The target is a KGK family protein from an unclassified Synechocystis, and the sequence used here may be a single domain of it.

Target sequence: MDKRQLLNPEDVVSVTDSDKICINHKTFTVQELLGAFFTKWFNSDIGKRWLFEGTECQYLAPGKLWKKGKIKISLEFIPDEAESPLDEIRREMAEN

The binder is a 117-residue nanobody that starts as: QVQLAESGGGLVQPGGSLRLSCSASGGTSGLFTMGWYRQAPGKQRELVASIAVFDPSLTNYADSVKGRFTISRDNVEKRVYLEMNNLKPEDTAVYYCNAVDMYGDYWGQGTQVTVSS

Backbone model:
């Protein structure tokens, strides 16, 4: 099962030069990137809610009832390979 | 707690210029955006210009002020400027400094800009 994770504001990301977006450098914290998105594309009271505070919503999964809450944009880290029993065995073999 | 102080407002004739200044003090280390909003009587507050704290080349302007207004910041302090040129009567408003971090946003008390003959 994939171990995807939402990133924290102080986490650092580095991309290749060809994949830079919005800011003109390839290494940045999450809050720097979200701040750049805010400044460039979401610079309004609504943008603040979508990027940082959350905006009021109702959520409906198929076959479920409506739930009230908030929604916002977040960054998710997707590891190249989920940890597996094979990866664990490889680490144990390297120690031995 | 972030505190913002604006200066530079006033009365000016159409076609004139003004320069607004805003300084941020207090817990400013997490700020990533600073900028200016304005509110005319009977209207909603609107974005005028904003600048990223960590990248002063990253700016955004309202369409109504592009080419006339320029936002910039001081590299040493959390201070931003708004150069307003070719001012028009429709630019008349209270101008508010704004700063943003991950926890919320902060506002100055506002400075009046009036463009009138």
């Amino acid at each position: 099962m994939d171990k995807r994770q939402l990133l924290n504001p102080e986490d650092v990301v580095s991309v290749t030069d060809s994949d830079k977006i919005c800011i003109n450098h390839k290494t940045f914290t999450v809050q720097e990137l979200l701040g750049a998105f805010f400044t460039k594309w979401f610079n309004s009271d609504i943008g603040k809610r979508w990027l940082f505070e959350g905006t009021e919503c109702q959520y409906l999964a198929p076959g479920k009832l409506w739930k009230k809450g908030k929604i916002k944009i977040s960054l998710e880290f997707i590891p190249d390979e989920a940890e597996s029993p094979l990866d664990e065995i490889r680490r144990e073999m390297a120690e031995n | 707690q972030v505190q913002l102080a604006e200066s530079g407002g006033g009365l000016v004739q159409p076609g004139g210029s003004l320069r607004l200044s805003c300084s941020a003090s207090g817990g400013t280390s997490g700020l990533f955006t600073m900028g200016w909003y304005r509110q005319a009587p009977g209207k909603q507050r609107e974005l005028v210009a904003s600048i990223a704290v960590f990248d002063p080349s990253l700016t955004n302007y309202a369409d109504s002020v592009k080419g006339r207004f320029t936002i910039s910041r001081d590299n040493v302090e959390k201070r931003v400027y708004l150069e307003m040129n070719n001012l028009k009567p429709e630019d008349t408003a209270v101008y508010y400094c704004n700063a943003v971090d991950m926890y919320g946003d902060y506002w100055g008390q506002g400075t009046q800009v009036t463009v009138s003959s």

The site is mostly helical, running from Gln31 through Gly35, Ala36, Phe38, Thr39 and Lys40 to Asp45, Lys48, Phe52 and Glu53. Target loops add Pro9, Cys22, Ile23, His25, Asn43, Ser44 and Lys72, among others. Numbering is sequential along each chain and follows no antibody scheme. All structures and effects on binding described here are computed, not measured.

Round 1 applies T33M/D55P to the starting nanobody, in CDR1 and CDR2 respectively. The start has no reliably modelled position on the target, so Thr33 and Asp55 have no assignable contacts. The calculation disfavors the pair. The variant cannot be placed either, which leaves the result unexplained, and the start remains the current lead.

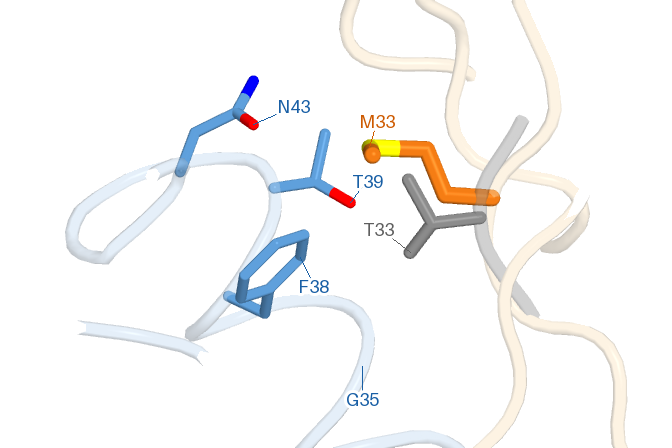
T33M near target Gly35, Phe38, Thr39 and Asn43, with the old side chain in gray, the new one in orange and target residues in blue. These views use one predicted model apiece and draw its polar contacts as dashes; some don't hold up in repeat predictions, and the text doesn't count them.

Round 2 tries D55Q/M102Y, in CDR2 and CDR3, again with no known contacts for the old residues. This is a better predicted binder and becomes the current lead. A defined complex emerges, in which Gln55 lies against target Ile23 and Asn24 and hydrogen-bonds to the backbone of Cys22 and Asn24. Tyr102 rests on target Pro9 and Phe52 and hydrogen-bonds to Lys72. Tyrosine plausibly suits this spot by offering both a ring and a hydroxyl, though either substitution could account for the gain.

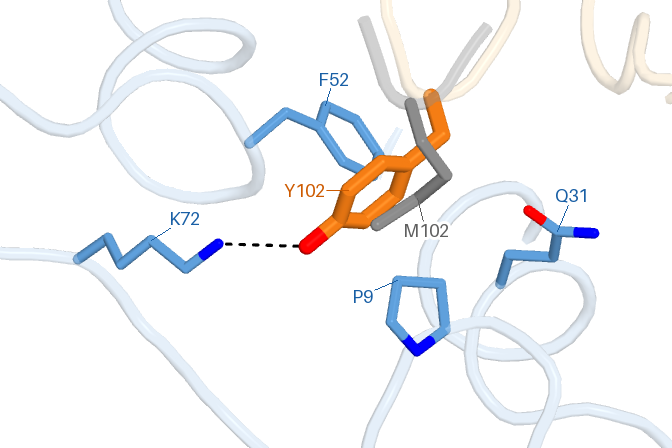
M102Y with target Pro9, Gln31, Phe52 and Lys72.

Round 3 makes T33N/D101G. Thr33 contacts target Phe38 and hydrogen-bonds to Thr39, while Asp101 in CDR3 has no lasting contact with the target. The pair is favored by the calculation and carried forward. Asn33 keeps the same partners and Gly101 gains none, so the contacts do not explain the improvement. Glycine may let CDR3 bend more comfortably beside Tyr102.

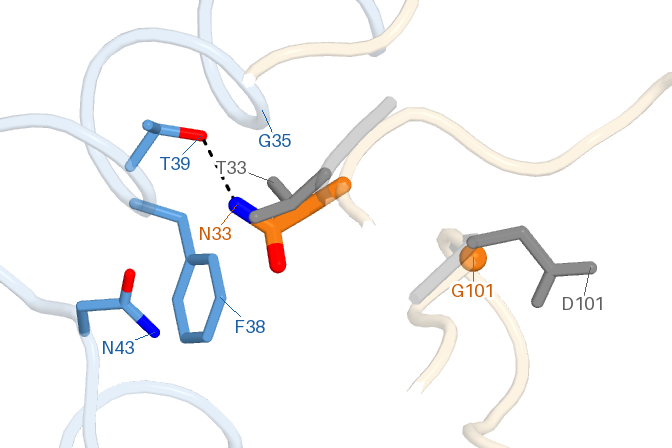
T33N/D101G with target Gly35, Phe38, Thr39 and Asn43.

In round 4, F54M/Y102N replaces two aromatic residues. Phe54 in CDR2 lies against target Glu32, and Tyr102 meets Pro9, Gln31 and Phe52 while bonding to Lys72. The result is a poorer predicted binder and is dropped. Met54 contacts Gln31 and Glu32. Asn102 keeps Pro9 and hydrogen-bonds to Gln31, as does the backbone of binder Gly30. These gains apparently fail to offset the loss of Phe52 and Lys72 at position 102 and of the link from Gln55 to target Asn24.

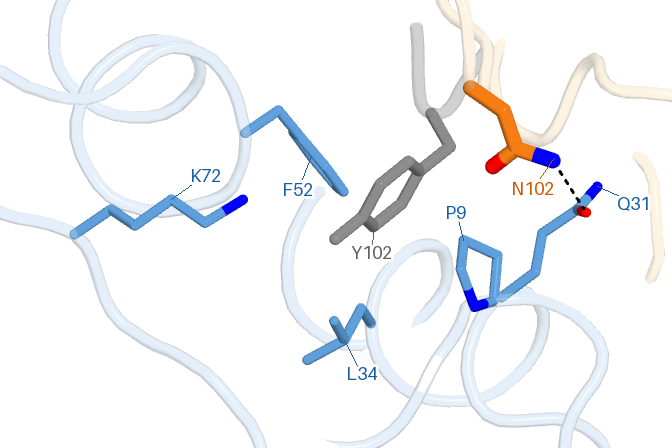
Y102N with target Pro9, Gln31, Leu34, Phe52 and Lys72.

Round 5 tests F32L alone, at a CDR1 position where phenylalanine touches target Gly35, Phe38 and Phe52. The calculation favors leucine, which joins the current lead. Leu32 keeps Gly35 and Phe52 and trades Phe38 for Gln31, while binder Val100 now reaches Phe52. The smaller hydrophobic side chain probably lets CDR1 and CDR3 share this patch more easily.

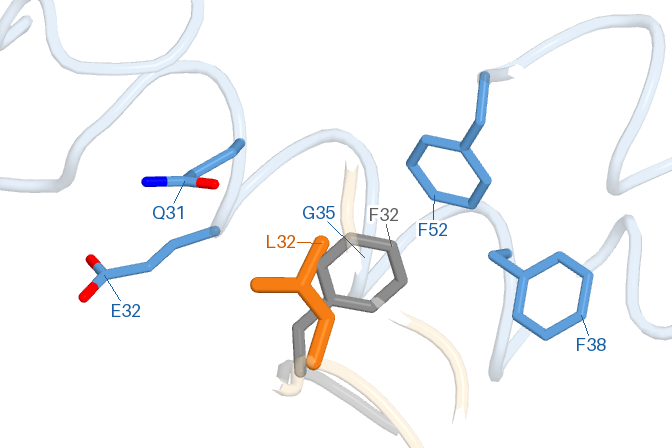
F32L with target Gln31, Glu32, Gly35, Phe38 and Phe52.

Round 6 brings T59Y/Y102A. Thr59 in CDR2 only grazes target Thr39, whereas Tyr102 engages Pro9, Gln31, Phe52 and Lys72. The variant is disfavored by the calculation and set aside. Tyr59 stays peripheral, and Ala102 retains only Gln31. Binder Gln55 and Leu58 pick up target Ile23 and Cys22 respectively, but losing the ring and hydroxyl at 102 likely matters more.

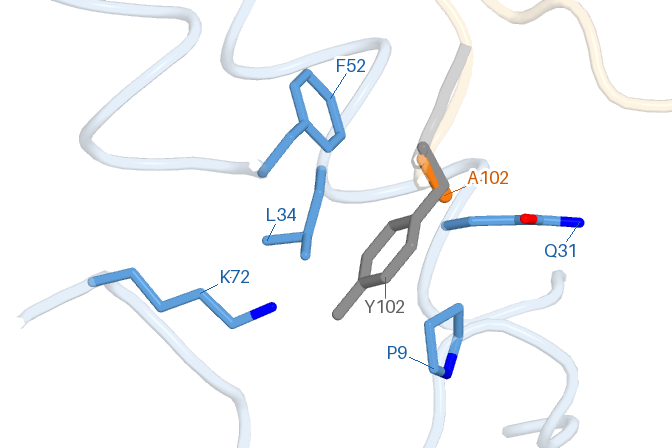
Y102A with target Pro9, Gln31, Leu34, Phe52 and Lys72.

Round 7, Y102L/D105T, changes the same tyrosine along with Asp105 in CDR3, which forms a salt bridge with target Lys48 but sits near the like charge of Glu53. It yields a poorer predicted binder, so the current lead stands. Leu102 preserves the packing without the Lys72 hydrogen bond. Thr105 and Val100 touch Lys48, but the salt bridge and the bond from binder Asn98 to that lysine are gone. Packing alone seems an inadequate replacement for polar partners to these lysines.

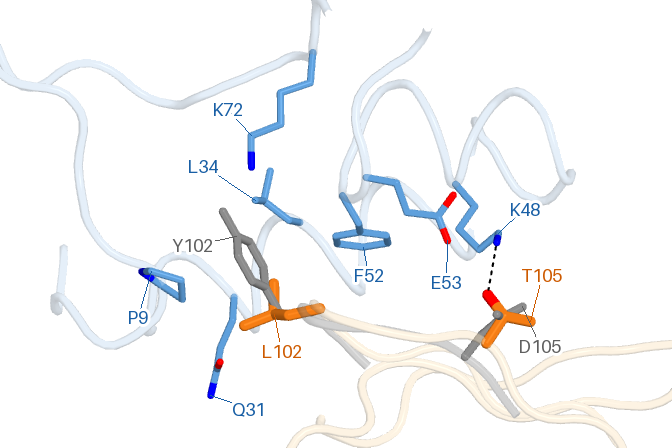
Y102L/D105T with target Pro9, Gln31, Lys48, Phe52, Glu53 and Lys72.

Round 8 combines a reversion with a CDR2 change in L32F/L58M. Leu32 contacts target Gln31, Gly35 and Phe52, and Leu58 lies across Ala36, Thr39 and Lys40. The calculation strongly disfavors the pair, and neither is kept. The nanobody can no longer be placed reliably. Since earlier designs with Phe32 could be, suspicion falls on Met58, whose flexible chain may fit the helix less well than branched leucine.

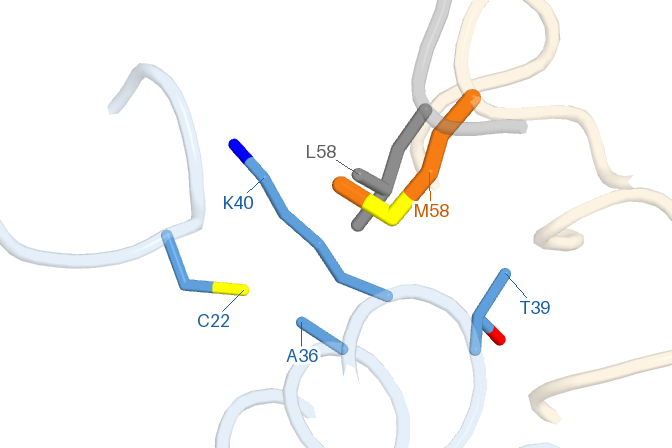
L58M with target Cys22, Ala36, Thr39 and Lys40.

Round 9 introduces I51S/A52T in CDR2, where Ile51 skims target Thr39 and Ala52 sits against it. Predicted binding is about the same, and the current lead is retained. Ser51 and Thr52 repeat the old contacts, while binder Asn60 takes over from Leu58 in packing against Thr39. Both positions appear to tolerate small polar side chains.

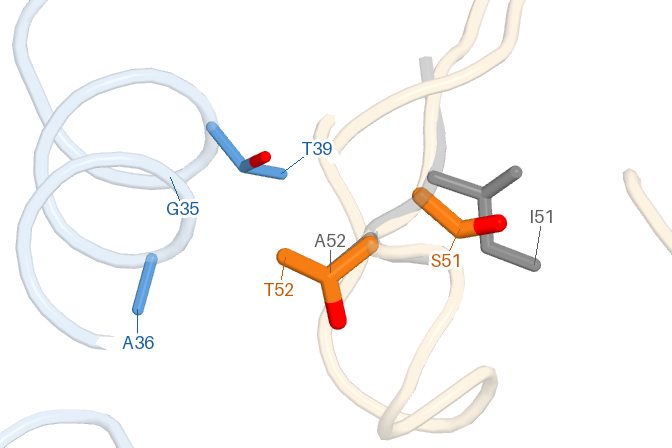
I51S/A52T with target Gly35, Ala36 and Thr39.

In round 10, A52L/F54N enlarges the alanine on target Thr39 and replaces a ring that now touches Ile23, Glu32 and Ala36. The calculation has no clear preference, so the pair is not adopted. Leu52 spreads over Gly35, Ala36 and Thr39, while Asn54 only brushes Glu32. Binder Gln55 and Asn60 gain hydrogen bonds to the backbone of Cys22 and Lys40 respectively. Gains may balance losses, or the ring may contribute little.

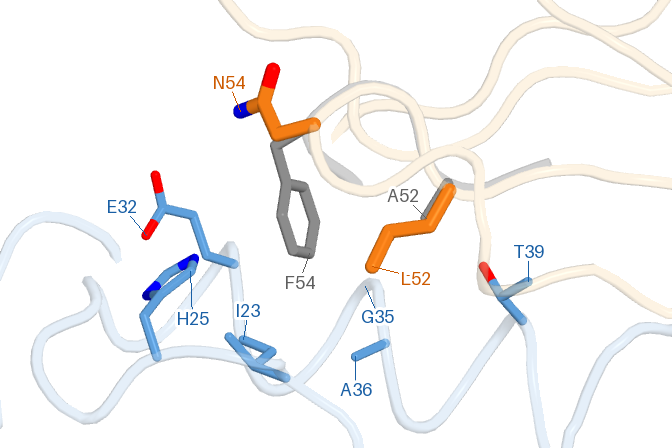
A52L/F54N with target Ile23, His25, Glu32, Gly35, Ala36 and Thr39.

Round 11 tests T59N, at the threonine on the fringe of target Thr39. The variant is level with the current lead in predicted binding and is not kept. Asn59 is just as marginal. Binder Gln55 adds a bond to the Cys22 backbone and a contact with Ile23, and Leu58 reaches Cys22, which suggests that these extra loop contacts are worth little.

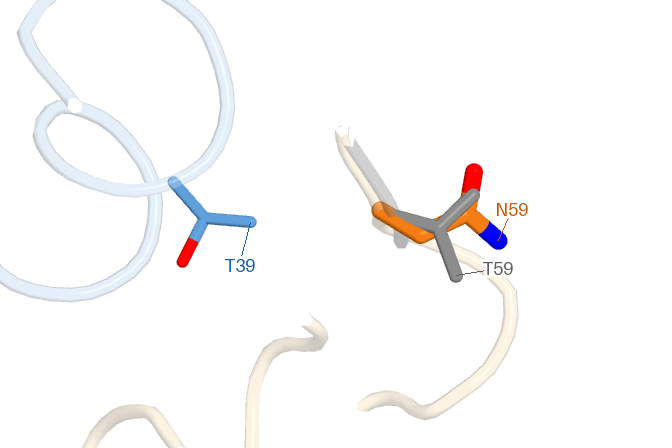
T59N beside target Thr39.

Round 12 trims the same lightly engaged threonine with T59S. The prediction hardly moves, and Thr59 stays. Serine also makes only glancing contact with target Thr39, so the missing methyl group probably has little role at the interface.

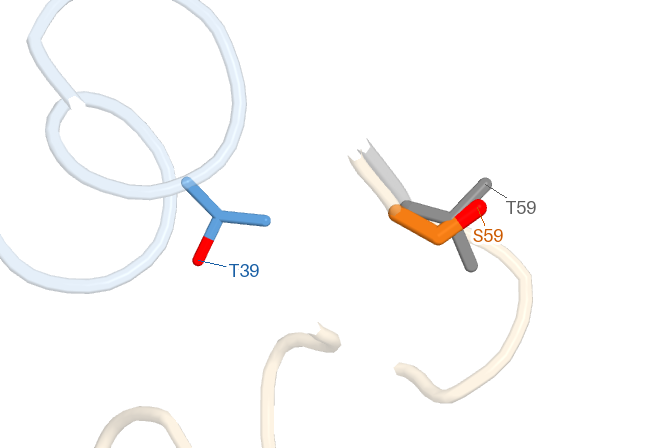
T59S beside target Thr39.

Round 13 makes Q55H, where glutamine touches target Asn24 and hydrogen-bonds to its backbone. The two designs are comparable predicted binders, and Gln55 is retained. His55 contacts Ile23, His25 and Glu32 of the target and hydrogen-bonds to His25 and Glu32, while binder Phe54 loses Ile23 and Ala36. This looks like an exchange of similarly useful contacts.

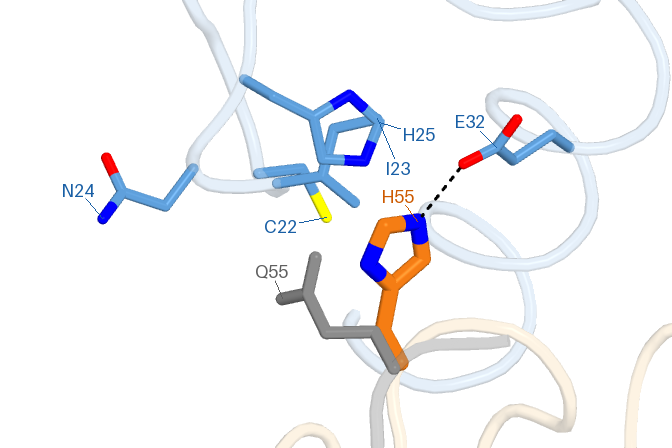
Q55H with target Cys22, Ile23, Asn24, His25 and Glu32.

Round 14 applies N33M/L58G. Asn33 touches target Phe38 and bonds to Thr39, and Leu58 covers Ala36, Thr39 and Lys40. The variant is a far poorer predicted binder and is discarded. No dependable complex remains to inspect. Methionine cannot reproduce the hydrogen bonding of an amide, and glycine has no side chain to lay on the helix, so either change could be responsible.

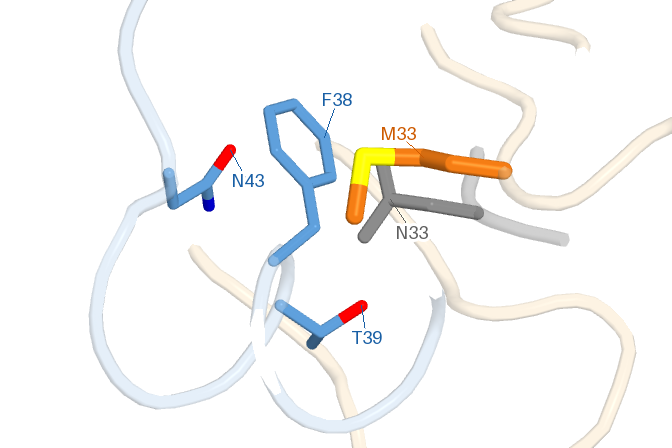
N33M with target Phe38, Thr39 and Asn43.

Round 15 changes only the leucine on target Ala36, Thr39 and Lys40, with L58R. The substitution is strongly disfavored by the calculation, and Leu58 stays. Arg58 keeps Thr39 and Lys40 and bonds to the Cys22 backbone, but it gives up Ala36 and brings a positive charge close to Lys40. Binder Phe54 also loses Ala36, and Gln55 its packing against Asn24. Charge repulsion and a poorer nonpolar fit are the likely costs.

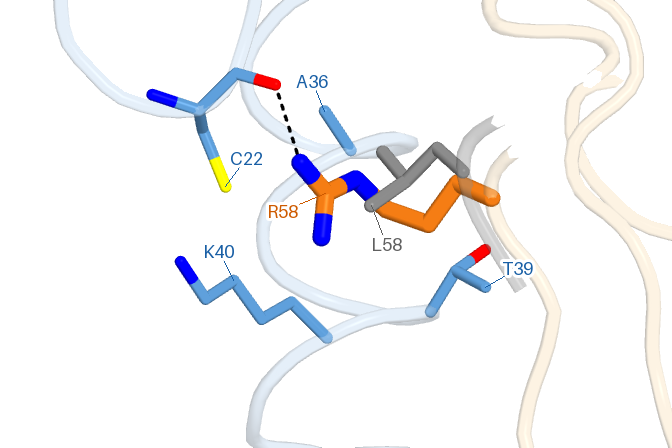
L58R with target Cys22, Ala36, Thr39 and Lys40.

Round 16 removes two CDR2 side chains with S50G/F54G. Ser50 hydrogen-bonds to target Asn43, and Phe54 contacts Ile23, Glu32 and Ala36. The calculation favors this variant, making it the current lead. Gly50 only skirts Thr39 and Asn43, Gly54 has no persistent contact, and Gln55 lets go of Asn24. In return, binder Asn33 bonds to Asn43, framework Tyr37 meets Ser44, and framework Asn60 bonds to the Lys40 backbone. A slimmer, more flexible CDR2 may let the nanobody settle toward the Asn43 loop, although neither glycine can be credited separately.

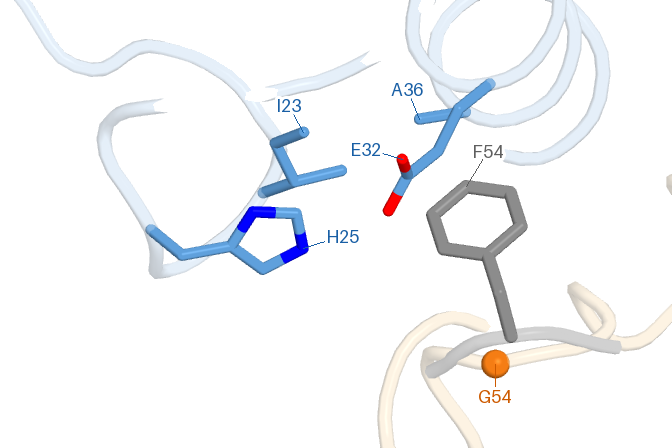
F54G with target Ile23, His25, Glu32 and Ala36.

Round 17 tries N98R/Y102V in CDR3. Asn98 hydrogen-bonds to target Lys48, and Tyr102 still engages Pro9, Gln31, Phe52 and Lys72. A much poorer predicted binder results, and both substitutions are dropped. Its position on the target is too uncertain to assign contacts. Arginine would plausibly repel Lys48, while valine lacks the reach and hydroxyl of tyrosine.

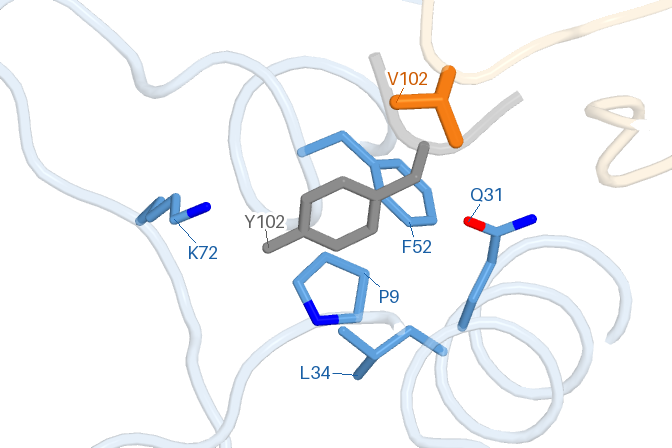
Y102V with target Pro9, Gln31, Leu34, Phe52 and Lys72.

Round 18 makes L58M/D105G. Leu58 rests on target Ala36, Thr39 and Lys40, and Asp105 pairs with Lys48 near the acidic Asp45 and Glu53. The calculation disfavors the pair by a wide margin, leaving the current lead in place. Met58 trades Lys40 for Cys22, and Gly105 scarcely reaches Lys48 or Glu53. Lys48 loses both its salt bridge and its bond from binder Asn98. That loss, the shifted packing at 58, or both probably outweigh any relief of acidic repulsion.

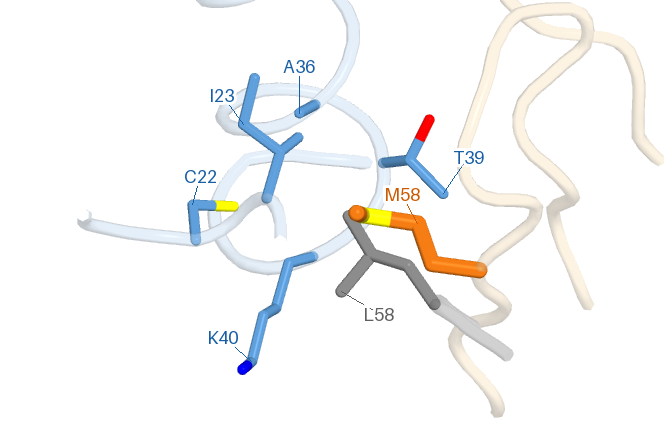
L58M with target Cys22, Ile23, Ala36, Thr39 and Lys40.

The best design overall comes from round 16 and carries F32L/T33N/S50G/F54G/D55Q/D101G/M102Y. It is a far better predicted binder than the start, with a confidently modelled interface.

Final sequence: QVQLAESGGGLVQPGGSLRLSCSASGGTSGLLNMGWYRQAPGKQRELVAGIAVGQPSLTNYADSVKGRFTISRDNVEKRVYLEMNNLKPEDTAVYYCNAVGYYGDYWGQGTQVTVSS

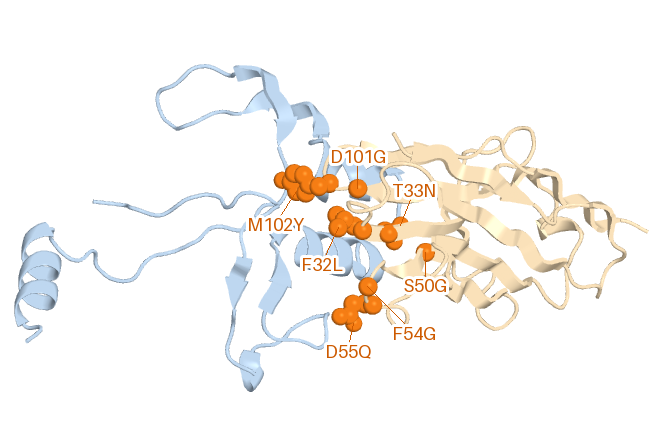
The whole final complex, with the target in pale blue, the binder in pale orange and side chains that differ from the start as orange spheres.

The predictions favor a binder that covers the target's nonpolar helical surface and supplies polar partners around it. Binder Leu32 and Val100 share the patch formed by Gly35, Phe38 and Phe52, with leucine preferred to phenylalanine at 32. Leu58 covers Ala36, Thr39 and Lys40, and every variant that replaces it fares far worse. Tyr102 offers a ring to Pro9 and Phe52 and a hydrogen bond to Lys72, while Asn98 and Asp105 hold Lys48. The evidence for these three CDR3 residues comes only from paired substitutions.

Around target Thr39 and Asn43, the favored design uses the small amides of Asn33 and Asn60, together with glycines at binder positions 50 and 54. Its framework extends the interface, with Leu47 on Asn43, Tyr37 on Ser44 and Arg45 in a salt bridge with target Asp45. Binder positions 51, 52 and 59 appear tolerant, and histidine does about as well as glutamine at 55. The predictions argue against placing positive charge near Lys40 or Lys48, removing the polar partners of Lys48 and Lys72, and judging a substitution only by the contacts it adds.